Side-chain swaps in a minibinder against a PH domain-containing protein

The target is a PH domain-containing protein from Gammaproteobacteria, or possibly one domain of it. Its mostly helical site combines aromatic and aliphatic side chains with a group of charged ones.

Target sequence: MTTAEHSEDFLRWYKALQQIAQQSESQWLVSADLNTHFGAYQKGLSPEEEFAELDELAQWRGCGCGGS

Starting 79-residue minibinder: SPFLSLAERLLVAEIRREVPKLRKKMKKYGKRRPAARMEFDMLVRRLNRKMREGDVETAIKLHGMIRGLVEEVEALALQ

Initially, binder helix 2 meets target Trp28, Trp60 and the Leu57 backbone. Helix 3 covers target Trp28, Leu29, Leu54 and Leu57 and forms salt bridges with Lys43, Glu50 and Glu53. Nothing was measured experimentally; all structures and effects on binding are computed. Each step modifies the parent sequence, the best design so far.

In step 1, Glu72Met is predicted to strengthen binding. The helix 3 glutamate only grazes target Trp28, whereas methionine packs against it, probably because a flexible nonpolar chain suits the indole ring better than a carboxylate does. The swap joins the parent sequence.

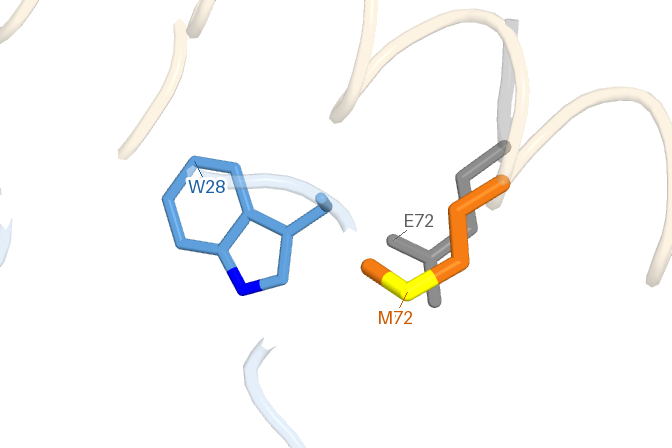
Glu72Met beside target Trp28, with the old side chain in gray, the new one in orange and the target in blue. Dashes in these pictures mark polar contacts in a single prediction; the discussion ignores those that don't recur across predictions.

Step 2, Thr58Lys + Lys61Phe + Arg67Met, is expected to reduce affinity sharply and is discarded. In the parent sequence, these helix 3 residues respectively touch target Leu57, pair with Glu50 and Glu53, and hydrogen-bond to Ser31. The variant cannot be placed reliably. Phenylalanine cannot form salt bridges, which is one plausible cause.

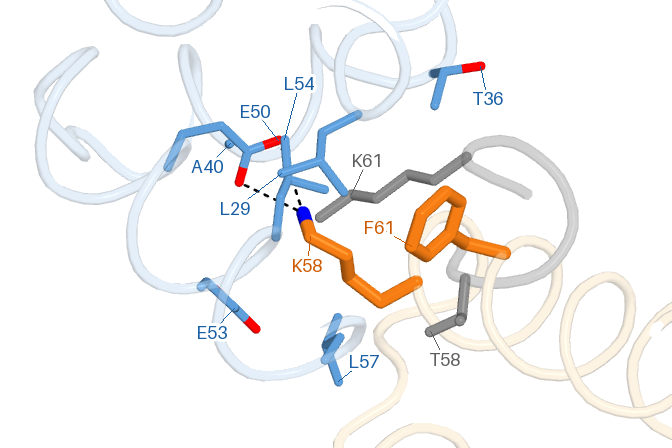
Lys61Phe and Thr58Lys near target Glu50, Glu53, Leu54 and Leu57.

Glu57Asp + Met65Leu, in step 3, is predicted to be neutral. On helix 3, aspartate preserves the salt bridge to target Lys43, and leucine preserves packing with target Trp28, Leu29, Leu54 and Leu57. Binder Leu62 also gains contact with target Leu57. These conservative swaps appear tolerated but are not adopted.

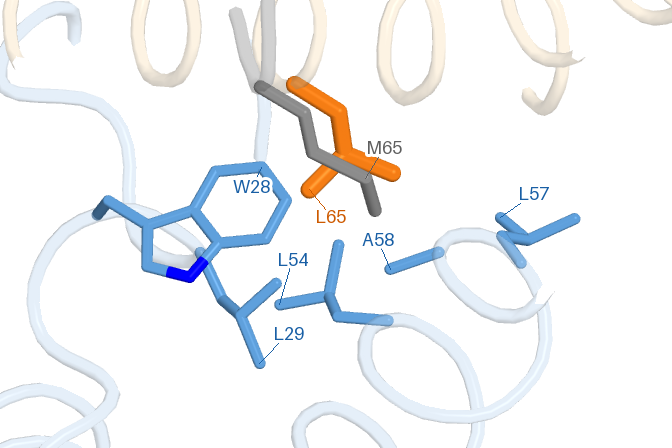
Met65Leu among target Trp28, Leu29, Leu54, Leu57 and Ala58.

With Leu43Tyr + Leu62Phe + Leu69Phe in step 4, predicted binding is greatly reduced. Binder Leu43 on helix 2 and Leu69 on helix 3 normally rest against target Trp28, while Leu62 brushes target Leu57. The aromatic replacements may crowd this surface, but no dependable complex emerges to show it. The leucines stay.

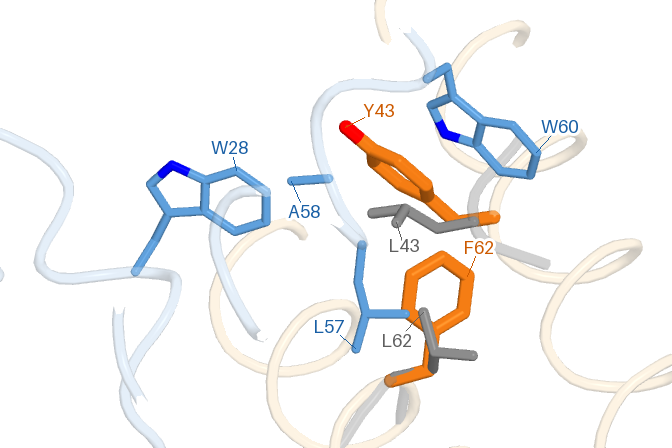
Leu43Tyr and Leu62Phe near target Trp28, Leu57, Ala58 and Trp60.

Step 5, Met38Phe + Glu57Gln + Lys61Arg, is predicted to be strongly deleterious and is dropped. Phenylalanine on helix 2 still contacts target Trp60, and arginine still pairs with target Glu50 and Glu53. Glutamine, however, loses the salt bridge to target Lys43. That loss may contribute, although the contacts do not fully explain so large a decline.

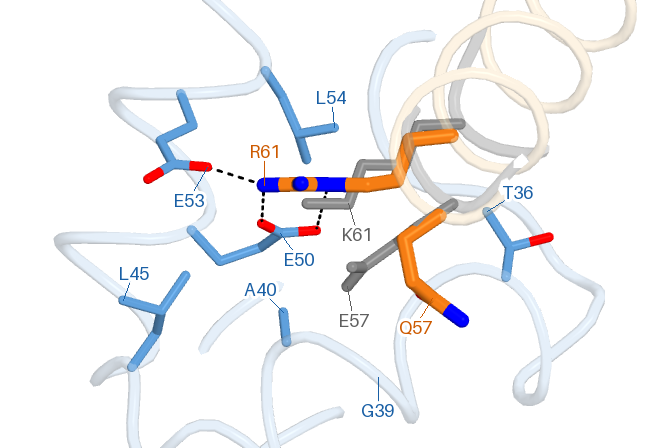
Lys61Arg and Glu57Gln near target Gly39, Glu50, Glu53 and Leu54.

The step 6 variant, Arg46Ile + Lys61Arg + Met65Tyr, is expected to be a much weaker binder and is set aside. Its placement is uncertain. Isoleucine cannot reproduce the hydrogen bonds from Arg46 on helix 2 to the target backbone at Leu57, Gln59 and Trp60, and tyrosine may be too bulky for the space around binder Met65.

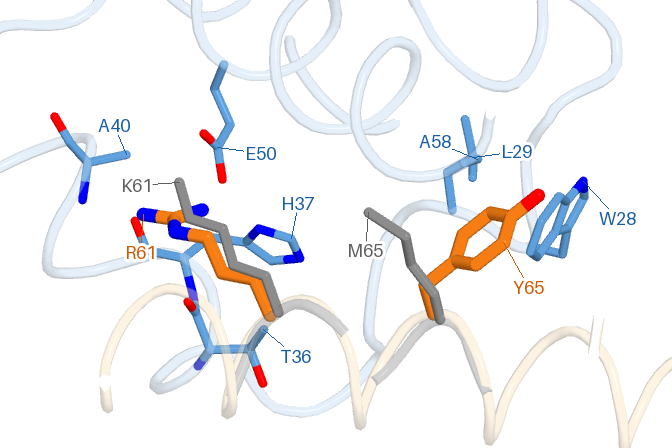
Met65Tyr and Lys61Arg, overlaid on the parent pose, near target Trp28, Leu29, Glu50 and Ala58.

In step 7, Leu43Tyr + Met65Phe + Arg67Gln is predicted to weaken binding greatly. Tyrosine gains a hydrogen bond to the target Ala58 backbone, but binder positions 43, 65 and 69 all lose their packing on target Trp28, and glutamine gives up the bond to target Ser31. Uncovering the tryptophan is a likely cost. None of the swaps is kept.

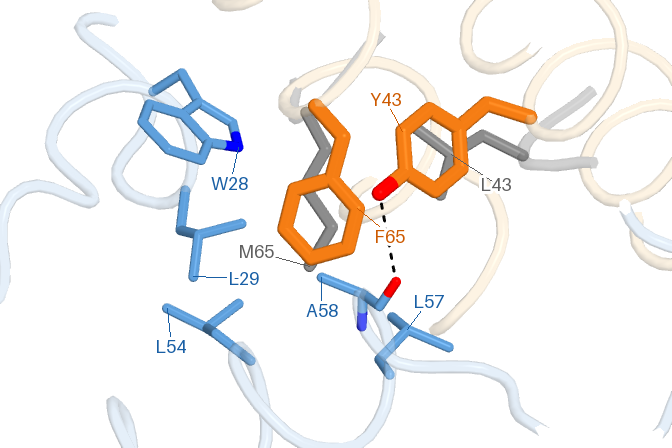
Met65Phe and Leu43Tyr with target Trp28, Leu29, Leu54, Leu57 and Ala58.

Leu43Met + Leu69Met, in step 8, is expected to reduce affinity severely and is rejected. Both leucines contact target Trp28, and the variant has no well-defined bound arrangement. Since methionine is also nonpolar, the branched shape of leucine may matter at one or both positions.

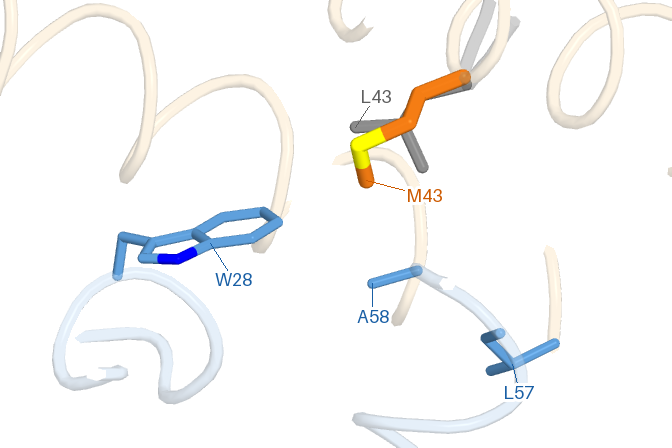
Leu43Met beside target Trp28, Leu57 and Ala58.

For Ile60Phe + Met65Leu + Leu69Glu in step 9, predicted binding is far weaker, and the parent sequence stands. Binder Ile60 on helix 3 ordinarily meets target Thr36, but the new contacts cannot be assigned. Because Met65Leu is tolerated in step 3, suspicion falls on the added bulk at 60 or a charge beside target Trp28.

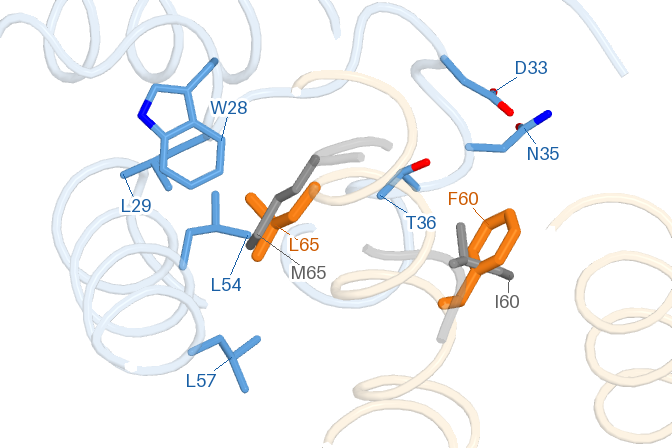
Met65Leu and Ile60Phe near target Trp28, Leu29, Thr36 and Leu54.

Step 10, Phe3Asn + Leu10Arg + Arg46Lys, is predicted to be beneficial, and all three swaps carry forward. Lysine keeps hydrogen bonds to the target backbone at Leu57 and Gln59 and reaches that of target Arg61 in place of Trp60. Binder positions 3, in a loop, and 10, on helix 1, become polar without steadily touching the target. Their share of the gain cannot be separated from that of lysine.

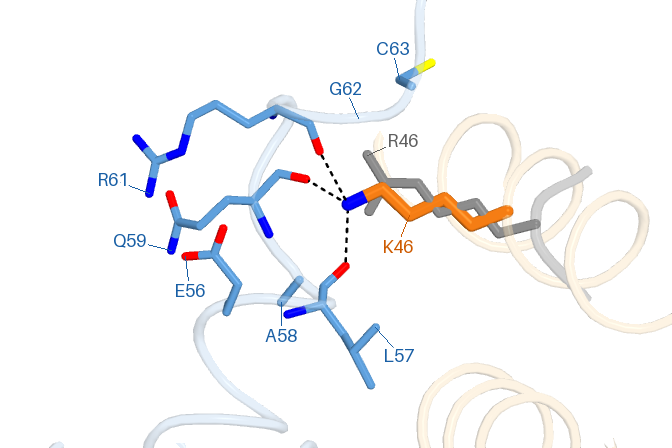
Arg46Lys beside target Leu57, Ala58, Gln59 and Arg61.

In step 11, Val12Phe + Glu39Met is expected to enhance affinity. Glu39 on helix 2 only skims target Trp28, Ala58 and Trp60, whereas methionine settles against Trp28, and binder Met65 gains contact with Ala58. Better nonpolar coverage is a plausible explanation, although Phe12 on helix 1, which has no lasting target contact, could act indirectly. Both swaps are retained.

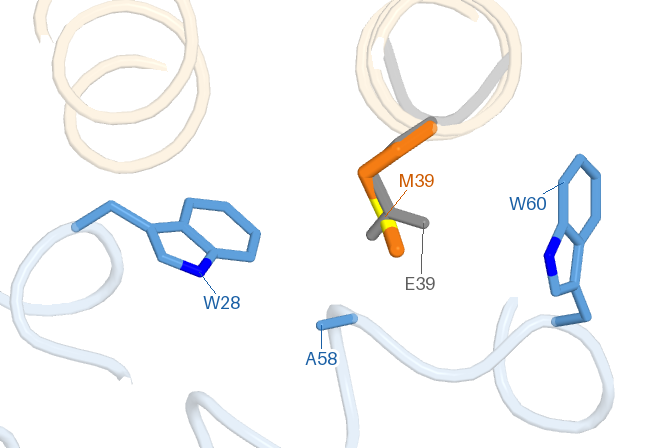
Glu39Met with target Trp28, Ala58 and Trp60.

The Glu18Asp + Ala36Asp + Glu57Tyr variant of step 12 is expected to be a stronger binder and becomes the parent sequence. Tyrosine trades the salt bridge with target Lys43 for packing on Gly39, Ala40 and Lys43 and a hydrogen bond to Glu53. Its ring and hydroxyl may account for the gain, since the aspartates on helices 1 and 2 make no persistent target contact, but the swap is not isolated.

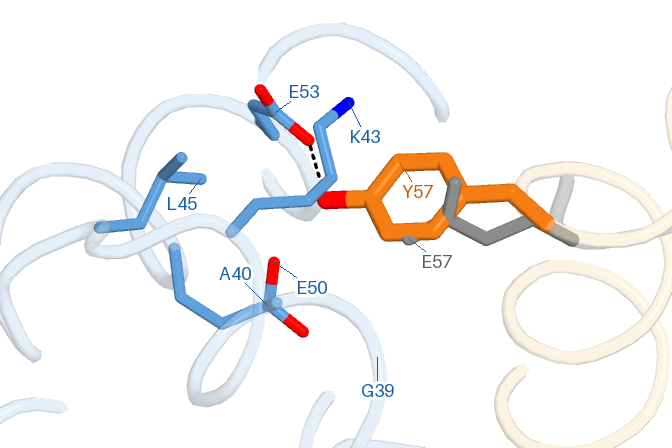
Glu57Tyr near target Gly39, Ala40, Lys43 and Glu53.

Step 13, Met38Phe + Lys61Arg + Met65Glu, is predicted to be highly deleterious and is not adopted. No reliable binding geometry is found. Glutamate would bring a charge into the nonpolar patch of target Trp28, Leu29, Leu54 and Leu57, a probable penalty. The other two swaps also occur in step 5 and may contribute.

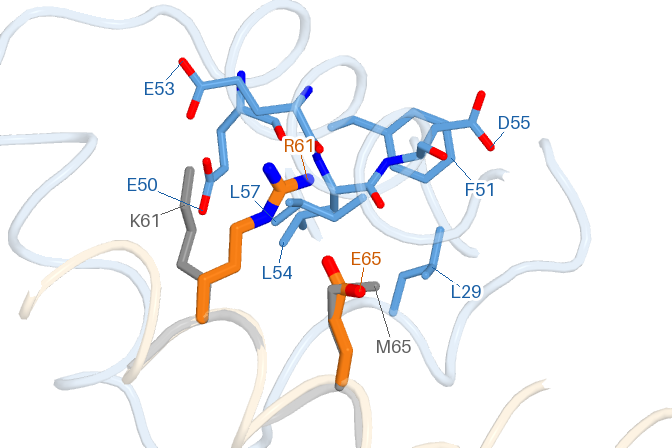
Lys61Arg and Met65Glu, overlaid on the parent pose, near target Leu29, Glu50, Glu53, Leu54 and Leu57.

With Tyr57Trp + Lys61Thr in step 14, predicted binding is sharply reduced. Tryptophan lies against target Lys43 and Leu45 but lacks the hydrogen bond to Glu53. Threonine touches target Leu57 but forfeits the salt bridges to Glu50 and Glu53. Leaving these acids without binder partners probably outweighs the new packing, and both swaps are dropped.

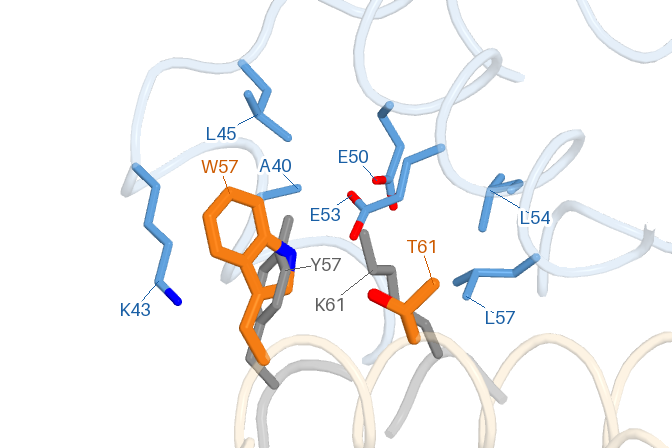
Tyr57Trp and Lys61Thr near target Lys43, Leu45, Glu50, Glu53 and Leu57.

Met65Ile, in step 15, leaves predicted binding essentially unchanged. Isoleucine covers the same target patch except for Ala58. Binder Lys61 gains contact with target Leu57, while binder Met39 loses Trp28 and Ala58 and binder Met42 loses Ala58. The site seems to accommodate a branched aliphatic chain, though methionine stays in the parent sequence.

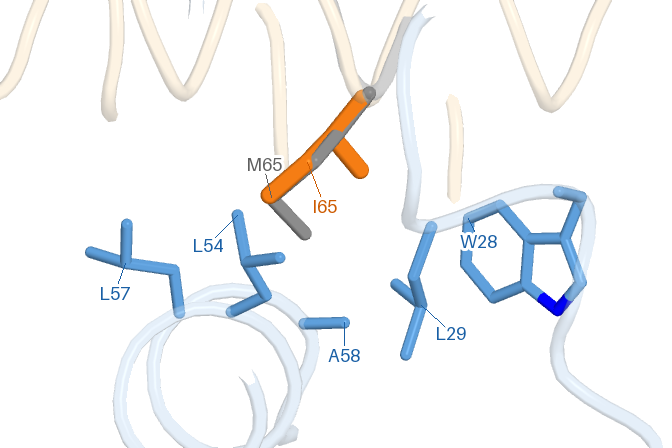
Met65Ile among target Trp28, Leu29, Leu54, Leu57 and Ala58.

In step 16, Met65Phe is predicted to weaken binding severely and is discarded. Methionine fits among target Trp28, Ala58 and the leucines, whereas the variant cannot be positioned with confidence. This single swap suggests that hydrophobicity is not enough and that a rigid ring fits poorly here.

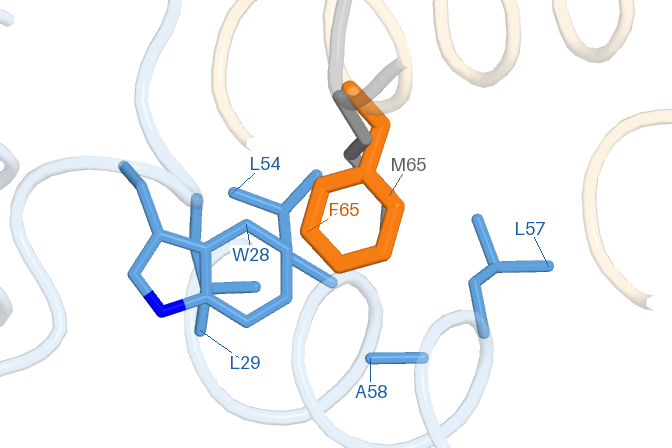
Met65Phe among target Trp28, Leu29, Leu54, Leu57 and Ala58.

Step 17, Lys46Arg + Tyr57Glu + Glu71Ser, is expected to reduce affinity and is not kept. Arginine maintains the backbone bonds to target Leu57 and Gln59, and position 71 on helix 3 stays out of steady contact. Glutamate pairs with target Lys43 and bonds to the Ala40 backbone, but the tyrosine's packing and bond to target Glu53 disappear. The first two swaps undo changes from steps 10 and 12, so either reversal could matter.

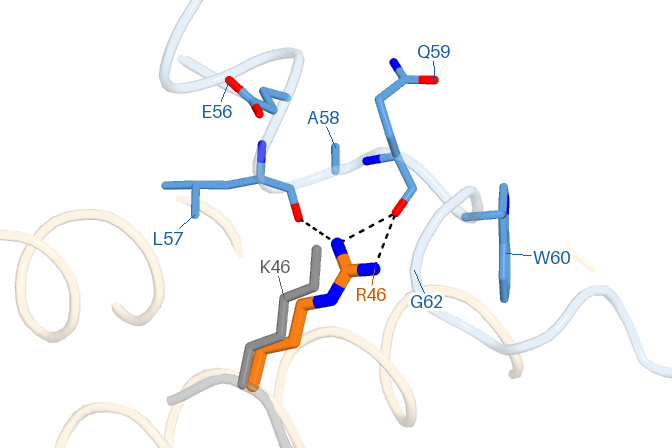
Lys46Arg beside target Leu57, Ala58, Gln59 and Trp60.

Met65Leu alone, in step 18, is predicted to be neutral and is not carried forward. Leucine retains target Trp28, Leu29, Leu54 and Leu57 but not Ala58. Binder Met39 shifts from target Trp28 to Trp60, and binder Lys61 gains target Leu57. A similarly sized aliphatic chain again appears sufficient.

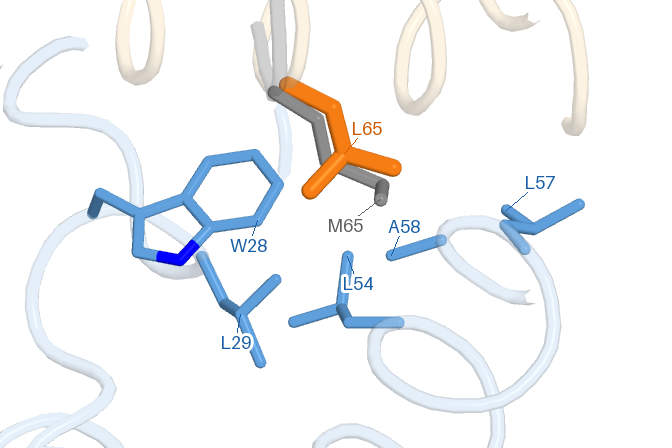
Met65Leu among target Trp28, Leu29, Leu54, Leu57 and Ala58.

The best design is that of step 12, which is expected to be a far stronger binder than the start. It carries Phe3Asn + Leu10Arg + Val12Phe + Glu18Asp + Ala36Asp + Glu39Met + Arg46Lys + Glu57Tyr + Glu72Met, and its interface is modelled with confidence.

Final sequence: SPNLSLAERRLFAEIRRDVPKLRKKMKKYGKRRPADRMMFDMLVRKLNRKMREGDVYTAIKLHGMIRGLVEMVEALALQ

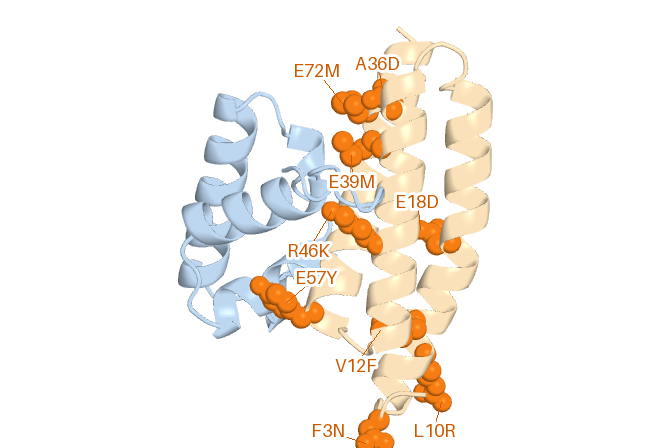
The final complex, with the target in pale blue, the binder in pale orange and side chains that differ from the start as orange spheres.

The predictions favor a binder that surrounds target Trp28 with nonpolar, nonaromatic side chains: methionine at 39 and 72 and leucine at 43 and 69. Binder position 65, which spans that tryptophan and the target leucines, accepts methionine, leucine or isoleucine. Binder Met42 extends the packing to target Ala58 and Trp60, binder Thr58 and Leu62 cover target Leu57, and binder Ile60 meets target Thr36.

For the polar contacts, the preferred designs have lysine at 46 bonding to the target backbone, tyrosine at 57 lying across target Gly39, Ala40 and Lys43 while bonding to Glu53, and lysine at 61 pairing with target Glu50 and Glu53. The clearest thing to avoid is phenylalanine at 65. Less certainly, because the swaps come in groups, the predictions also disfavor tyrosine at 65, acidic residues at 65 or 69, and replacing binder Leu43, Lys61 or Leu69.